The target was a MarR family DNA-binding transcriptional regulator from Propionispira.

Target sequence: MIIIKPIGFIIKLINDSIVAQVNLFLKPYEVTLRQLRILGYLHDNKDKLVTQKELEEELQVSHPTVVGILKRLEKKGLIQTFLNPNKKTMKIVTLIEYEAELFKNINQEKEKFENKLLTGFTDDEKAQLEEFLIRLHRNVNS

Starting nanobody (VHH), numbered sequentially rather than by an antibody scheme: DVQLQESGGGLVQAGGSLRLSCAASGSIFSFNLMGWWRQAPGKEREFVARINRSGSTALADSVKGRFTISIDSAENTLALQMNRLKPEDTAVYYCFAVRGDDYWGQGTQVTVSS

Folding the sequences together gives this model.
């Protein structure tokens, strides 16, 4: 028997399950979800200079948290930071080592998970679901 | 200690091409990152291009499609191929490399006449 719960709590349960599965998938790569978000952003923006402040803004993460994550990624040899020669208090962040296999495997896993999540849905149901979820997201951020 | 030496600067007519080289006093592959910055008279240094150890490149918007950064493993140099040069590209070009510390060359003058 299923106890009827508020929609917000159902969304929480779904998200908790997604996060747990992502973290389990990431274990062999020794990368946390937070670290992956930064690496992913750097990967998607590899054709420009990315500043530490840009990471803070785009990922909605505090300055101390970003500093800690960058230190750990730099220690692992995955990124390199350097100072802006015009403003030496500003760090520029770039990928040193690109794990093409990691990002390929992540994209494949995302696709598999999306298919599993939507098992049994018709195309019309998927379209309606997407519209409703976008609407909920707007409501909570207004 | 690390020494970076730029070469290939000079005077070139607008629309022309020029190739800058940067030699390092050791294996160029020992650096995590190398690149080029430039400084026009009266302006701050401006990012031009960089290449990381994986071969991934980034270029400033003002030079995309005209400049190419590469590593020449046979000559052990960093290169900047500059095509379709404009007077606005006139500057001192600095080689830049990172291996723990930041290292800078002394610069080479590029002058583009109209």
């Amino acid at each position: 028997m299923i106890i009827i719960k508020p929609i917000g709590f159902i969304i929480k349960l779904i998200n908790d399950s997604i996060v747990a599965q992502v973290n389990l998938f990431l274990k062999p790569y020794e990368v946390t979800l937070r670290q992956l978000r930064i690496l992913g952003y750097l990967h998607d923006n590899k054709d420009k200079l990315v500043t530490q402040k840009e990471l803070e803004e785009e990922l909605q993460v505090s300055h101390p948290t970003v500093v800690g994550i960058l230190k750990r990624l730099e220690k692992k040899g995955l990124i390199q930071t350097f100072l802006n020669p015009n403003k030496k208090t500003m760090k520029i962040v770039t990928l040193i080592e690109y794990e093409a296999e990691l990002f390929k495997n992540i994209n494949q896993e995302k696709e598999k998970f999306e298919n599993k999540l939507l098992t049994g849905f018709t195309d019309d149901e998927k379209a309606q679901l997407e519209e409703f979820l976008i609407r909920l997201h707007r409501n909570v951020n207004s | 200690d690390v020494q970076l030496q730029e070469s290939g600067g000079g005077l070139v007519q607008a629309g022309g091409s020029l190739r800058l080289s940067c030699a390092a006093s050791g294996s160029i592959f020992s650096f995590n990152l190398m690149g080029w910055w430039r400084q026009a008279p009266g302006k701050e240094r401006e990012f031009v291009a960089r290449i990381n150890r994986s071969g991934s490149t980034a270029l400033a918007d003002s030079v995309k499609g005209r400049f190419t950064i590469s590593i020449d493993s046979a000559e052990n140099t960093l290169a900047l191929q500059m095509n379709r040069l404009k007077p606005e590209d006139t500057a001192v070009y600095y080689c830049f490399a990172v291996r723990g510390d930041d290292y800078w060359g002394q610069g080479t003058q590029v002058t583009v006449s109209s």

The effect of every sequence change was inferred from predicted structures, so neither structures nor outcomes were measured.

## Variant 1: L33Y

L33Y put a larger, aromatic side chain in the binder's CDR1. The starting design had no reliable placement on the target, so Leu33 had no assignable partners. The edit was predicted to impair binding and was discarded. The variant could not be placed either, leaving the result unexplained.

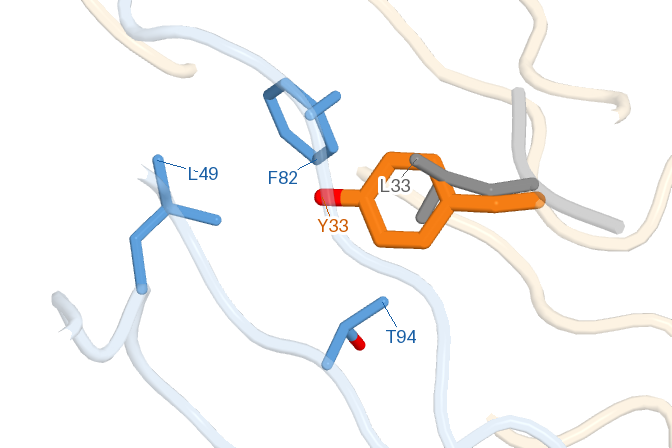
L33Y with target Leu49, Phe82 and Thr94; close-ups show the old side chain in gray, the new in orange and target residues in blue. Only one of the repeated predictions is pictured each time, with dashes for its possible hydrogen bonds; the description keeps to bonds found in a majority of the models.

## Variant 2: A58R

In CDR2, A58R replaced a small alanine of unknown contacts with a long, positively charged residue. Predicted affinity decreased, and the starting design remained the parent sequence. Again, no dependable binding geometry emerged to suggest why.

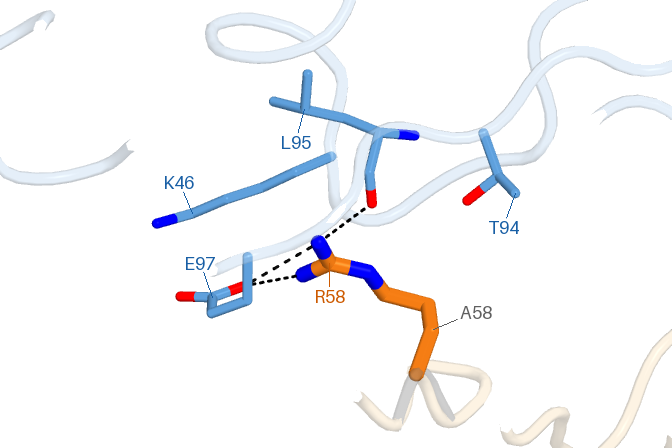
A58R, with the old binder laid onto the new pose, beside target Lys46, Thr94, Leu95 and Glu97.

## Variant 3: S54N

S54N exchanged a CDR2 hydroxyl, likewise without defined partners, for an amide. Predicted affinity increased greatly, and this variant became the parent sequence. The binder now took up a defined position, with Asn54 hydrogen-bonding to the backbone of target Leu95 and Ile96 and resting against Ile96. Asparagine reaches farther than serine and has separate donor and acceptor groups, which probably suited this stretch of main chain.

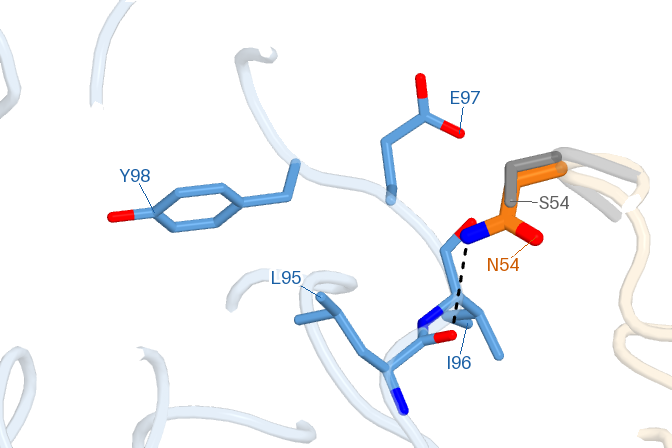
S54N with target Leu95, Ile96, Glu97 and Tyr98.

## Variant 4: F31L and T57I

F31L altered a CDR1 residue with no consistent target contact, and T57I a CDR2 residue that grazed target Lys46 and Asp47. The pair was predicted to be advantageous, and both edits were carried forward. The new side chains were as peripheral as the old, and binder Asn54 lost its side-chain hydrogen bond to the target's Ile96 backbone. The contacts did not explain the gain.

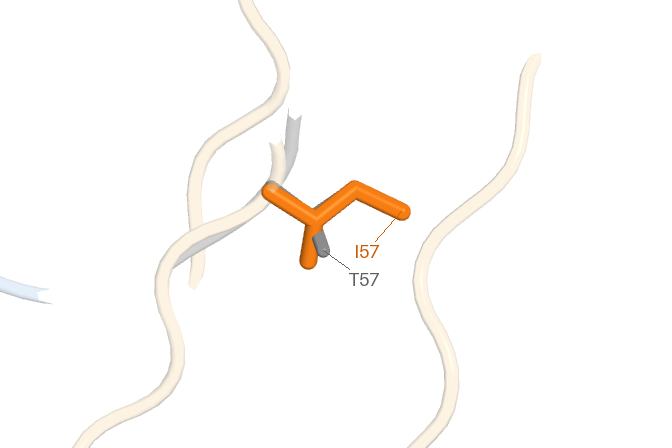
T57I, with no target residue near enough to be drawn.

## Variant 5: G100H

G100H added an imidazole ring in CDR3, where glycine lightly brushed target Gln80. The edit was predicted to be tolerated, with essentially no change, and was not kept. His100 found no steady partner, so the ring apparently added little.

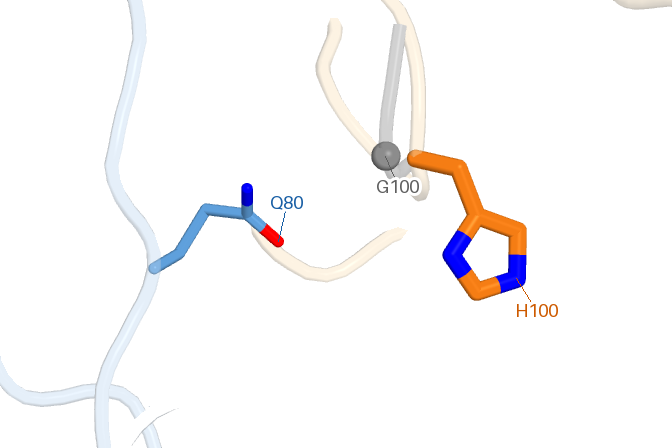
G100H with target Gln80.

## Variant 6: N52D

N52D turned a CDR2 amide into a carboxylate. Asn52 had lain against target Thr94, hydrogen-bonding to it and to the backbone of Leu95. The variant was expected to be a much weaker binder. Asp52 only skimmed Leu95, the salt bridge from binder Arg53 to target Glu97 disappeared, and binder Asn54 lost its bond to Leu95 and its packing against Ile96. Aspartate has nearly the shape of asparagine but lacks its donor group, and that loss or the added charge probably unsettled the loop.

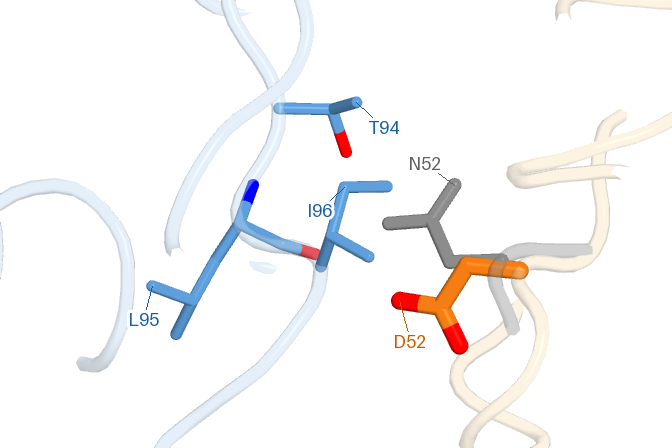
N52D with target Thr94, Leu95 and Ile96.

## Variant 7: L33Y and S56D

L33Y was tried again, now with S56D in CDR2. In the parent sequence, Leu33 sat against target Gln80 and Phe82, and Ser56 against target Lys46. The variant underperformed in silico. Tyr33 kept Phe82 but traded Gln80 for target Thr94, while Asp56 touched Lys46 without forming a salt bridge. Binder Asn54 also lost its bond to the target's Leu95 backbone. Tyrosine may have been too bulky, consistent with variant 1, although S56D could have contributed.

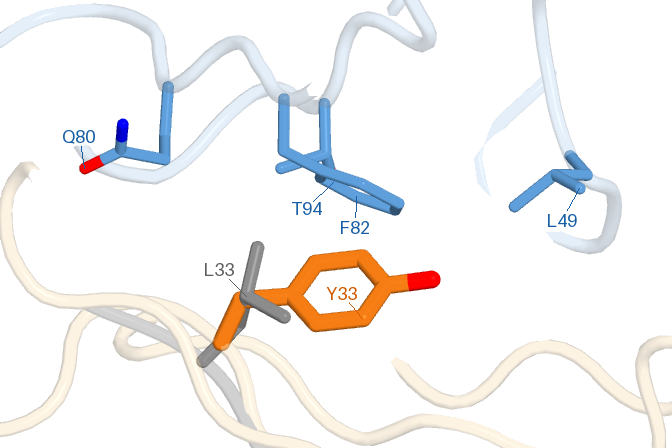
L33Y with target Leu49, Gln80, Phe82 and Thr94.

## Variant 8: N32D and V98N

N32D charged a CDR1 residue that hydrogen-bonded to target Gln80 and contacted both Gln80 and Ile96. V98N put an amide in CDR3, where valine met target Gln80 and Phe82. Together they were predicted to be severely damaging. The binder could no longer be placed reliably. Either the missing donor at position 32 or the loss of nonpolar surface at 98 could have been responsible.

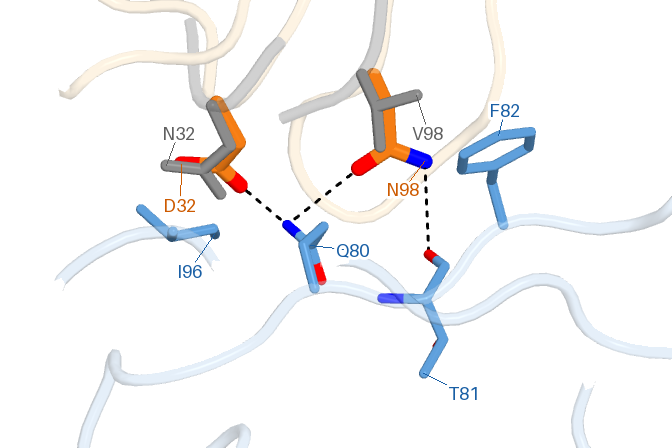
V98N and N32D with target Gln80, Thr81, Phe82 and Ile96.

## Variant 9: R53Y and V98N

R53Y removed the arginine paired with target Glu97, and V98N again replaced the valine beside target Gln80 and Phe82. Predicted affinity decreased sharply, and no convincing complex remained. Tyrosine cannot form the salt bridge, but V98N was shared with the previous variant, so the cause could not be assigned.

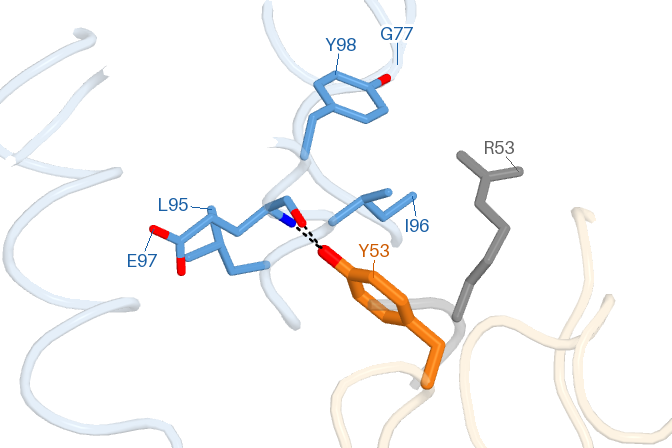
R53Y with target Gly77, Leu95, Ile96, Glu97 and Tyr98.

## Variant 10: N54R

N54R lengthened a residue that hydrogen-bonded to the target's Leu95 backbone, made a main-chain bond with Ile96, and nestled against Ile96, Glu97 and Tyr98. This single edit was predicted to impair binding greatly. The binder's position became uncertain. With serine also disfavored, the site seemed to require the reach and bonding pattern of a short amide, beyond mere polarity.

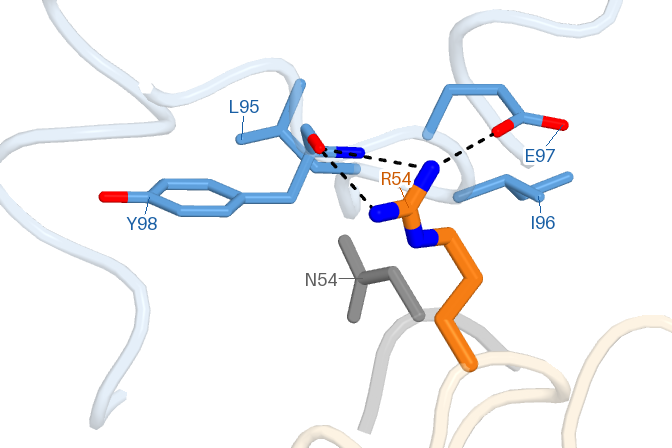
N54R with target Leu95, Ile96, Glu97 and Tyr98.

## Variant 11: R53K and A58Y

R53K changed the cation facing target Glu97, while A58Y enlarged the alanine lying against target Asp47 and Lys48. A weaker binder was expected. Lys53 leaned on target Ile96 and made no salt bridge, and Tyr58 added target Leu49 to its contacts. Framework Trp37 and Phe47 gained target Asn84 and Phe82, respectively, while binder Ser56 left Lys46. The added contacts may not have repaid the lost ion pair, or the ring may itself have fitted poorly.

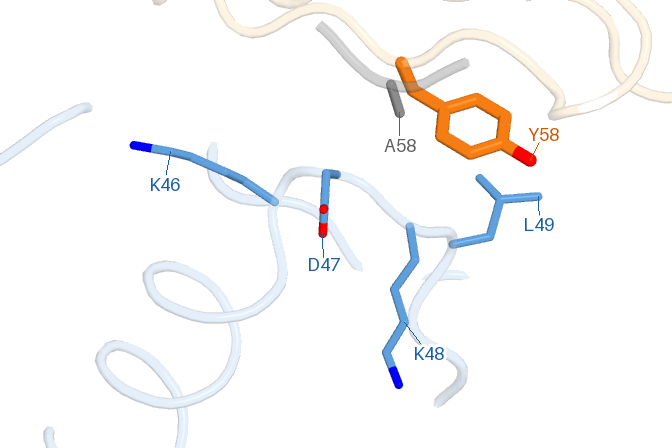
A58Y with target Lys46, Asp47, Lys48 and Leu49.

## Variant 12: R53D and F96Y

R53D reversed the charge opposite target Glu97, and F96Y added a hydroxyl to a CDR3 ring touching target Phe82. The variant underperformed heavily in silico and had no trustworthy placement. Repulsion between Asp53 and Glu97 was a plausible cause, though a polar group beside Phe82 might also have been costly.

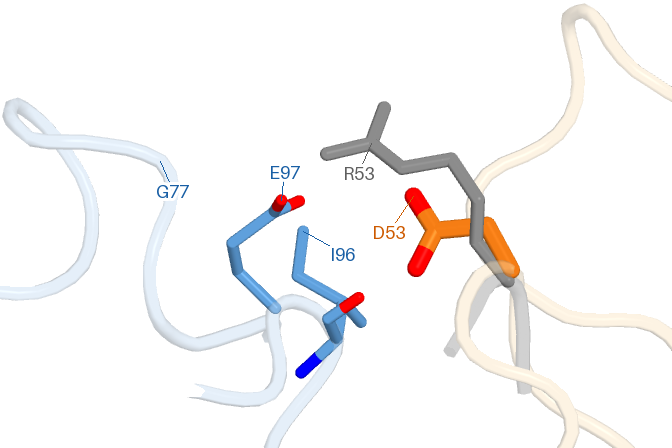
R53D, laid onto the earlier design's pose, with target Gly77, Ile96 and Glu97.

## Variant 13: N52F and A58K

N52F replaced the amide bonded to target Thr94 and Leu95, and A58K introduced a cation where alanine met target Asp47 and Lys48. Predicted affinity decreased steeply. The complex was too uncertain to yield contacts. Phenylalanine cannot supply the amide's hydrogen bonds, an explanation consistent with N52D, but the lysine's share was unknown.

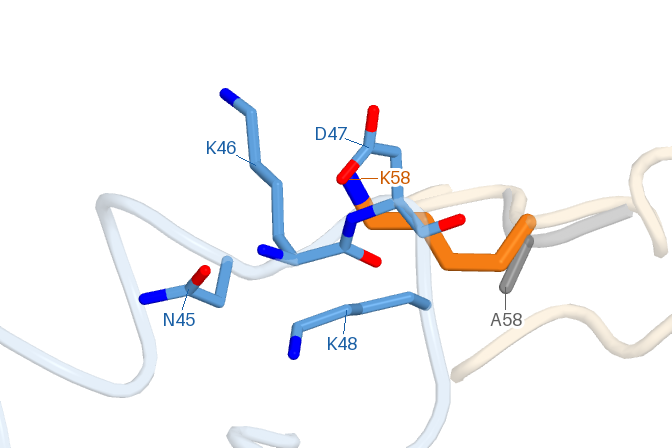
A58K, laid onto the earlier design's pose, with target Asn45, Lys46, Asp47 and Lys48.

## Variant 14: N32Y and A58P

N32Y placed a ring where asparagine engaged target Gln80 and Ile96, while A58P put proline in place of the alanine beside target Asp47 and Lys48. The combination was predicted to be highly damaging, and no clear binding mode survived. Tyrosine may have disrupted the Gln80 hydrogen bond, or proline, which is rigid and lacks a backbone NH, may have distorted CDR2.

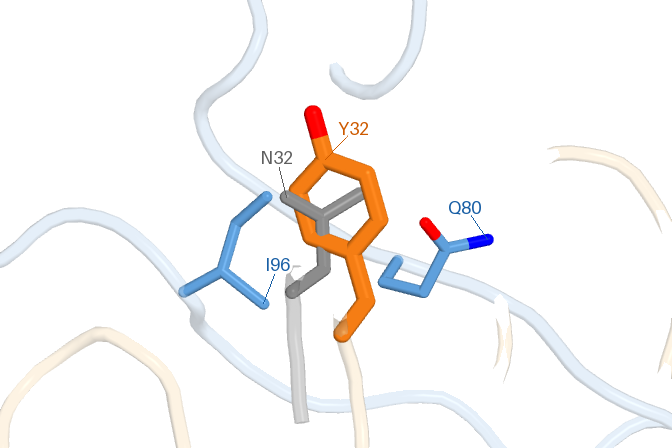
N32Y, laid onto the earlier design's pose, with target Gln80 and Ile96.

## Variant 15: I57E and F96V

I57E charged a residue in glancing contact with target Lys46 and Asp47, and F96V shrank the side chain resting on target Phe82. Binding was predicted to be strongly impaired, with the binder's orientation unresolved. Because position 57 was peripheral, loss of aromatic packing seemed the likelier cause, although neither edit was tested alone.

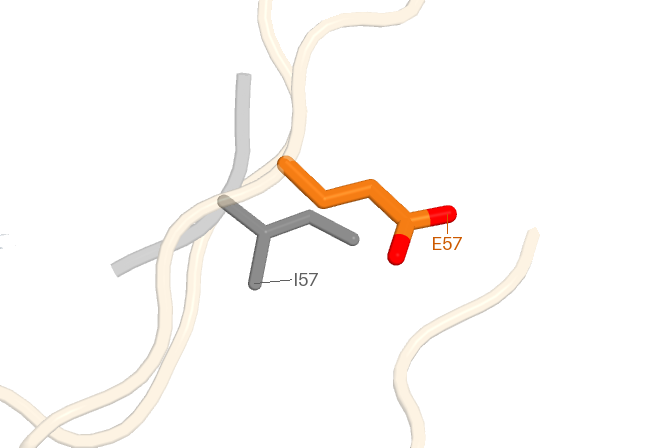
I57E, with no target residue close enough to be shown.

## Variant 16: L33V and A58L

L33V shortened the side chain against target Gln80 and Phe82, and A58L extended the one against target Asp47 and Lys48. The variant outperformed the parent sequence in silico and replaced it. Val33 retained both partners, Leu58 additionally reached target Leu49, and binder Asp102 gained contact with Phe82. Target Lys46 lost a backbone hydrogen bond from binder Arg50 and its contact with binder Ser56. Nonpolar packing between the two leucines may have outweighed these losses, but the credit could not be divided between the edits.

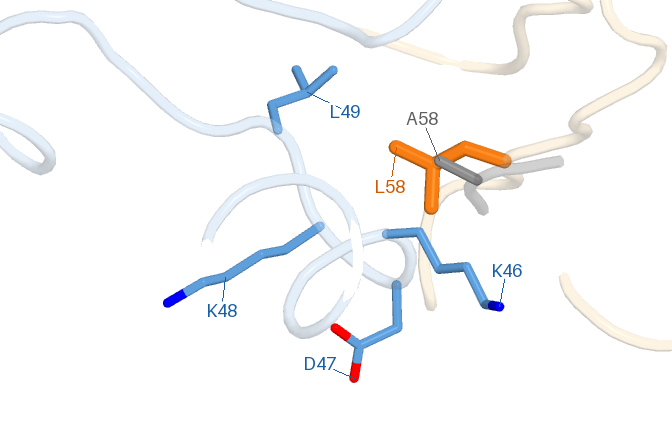
A58L with target Lys46, Asp47, Lys48 and Leu49.

## Variant 17: N54S and D102F

N54S restored serine where asparagine bonded to the target backbone at Leu95 and Ile96. D102F replaced a CDR3 aspartate that touched target Phe82 and hydrogen-bonded to the backbone of Leu83. The result was expected to be a far weaker binder, and it lacked a dependable placement. Undoing the edit of variant 3 could have sufficed, although phenylalanine also removed the acceptor facing Leu83.

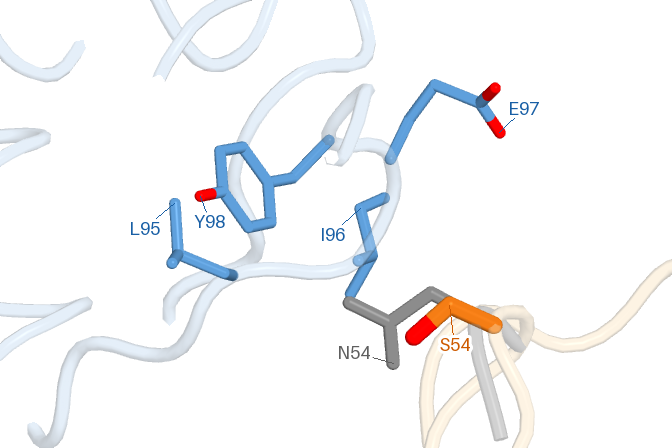
N54S, laid onto the earlier design's pose, with target Leu95, Ile96, Glu97 and Tyr98.

## Variant 18: L58F

L58F substituted an aromatic ring for the leucine contacting target Asp47, Lys48 and Leu49. Predicted affinity decreased, and leucine was retained. Phe58 met the same residues, so the partners alone did not explain the loss. A branched aliphatic chain perhaps fitted this loop better than a flat ring, in keeping with variant 11.

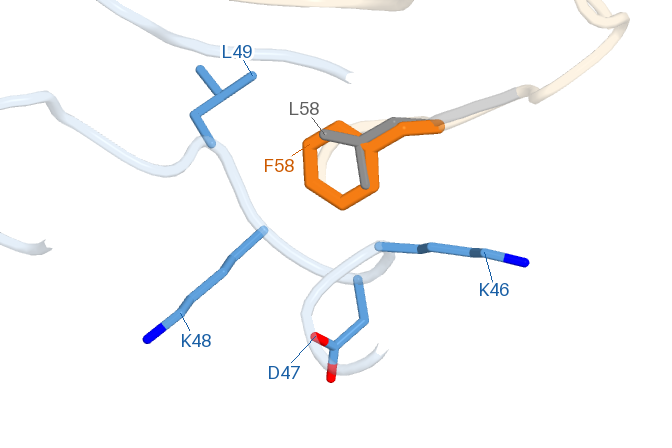
L58F with target Lys46, Asp47, Lys48 and Leu49.

## What the predictions favored

Variant 16 was the best design, carrying F31L, L33V, S54N, T57I and A58L. It far outperformed the starting design in silico, although its interface was predicted with only moderate confidence.

Final sequence: DVQLQESGGGLVQAGGSLRLSCAASGSIFSLNVMGWWRQAPGKEREFVARINRNGSILLADSVKGRFTISIDSAENTLALQMNRLKPEDTAVYYCFAVRGDDYWGQGTQVTVSS

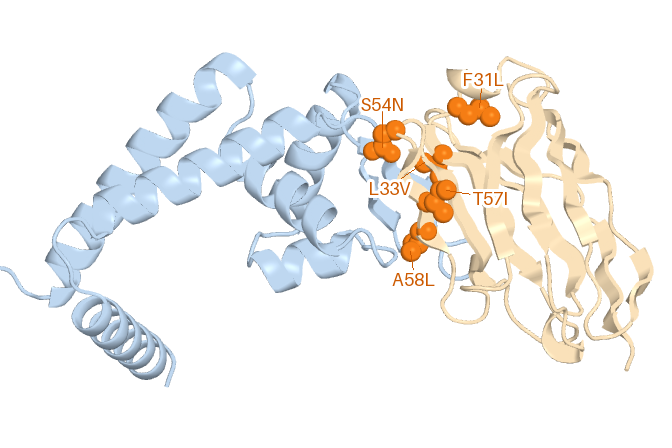
The final complex, with the target pale blue, the binder pale orange and side chains that differ from the start as orange spheres.

The predictions most clearly favored short, neutral amides at binder positions 52 and 54, hydrogen-bonded to the target segment from Thr94 to Ile96, largely through its backbone. Single edits supported both choices. Between them, Arg53 paired with target Glu97, and every variant replacing it fared worse, though always alongside another edit.

Nonpolar contacts accompanied this polar anchor. Binder Val33, Phe96 and Val98 gathered around target Phe82, and Leu58 reached target Leu49. Binder Asn32 hydrogen-bonded to target Gln80, and Asp102 to the target's Leu83 backbone. Unedited framework residues, including Trp37, Arg45 and Trp104, covered the target loop around Pro85.

The favored binder thus combined Asn52, Arg53 and Asn54 with modest aliphatic side chains at 33, 58 and 98, phenylalanine at 96, an amide at 32 and an acceptor at 102. The predictions argued directly against aspartate at 52, serine or arginine at 54, tyrosine at 33, and phenylalanine or arginine at 58. Less certainly, paired edits argued against giving up the salt bridge or making the nonpolar residues around target Phe82 more polar.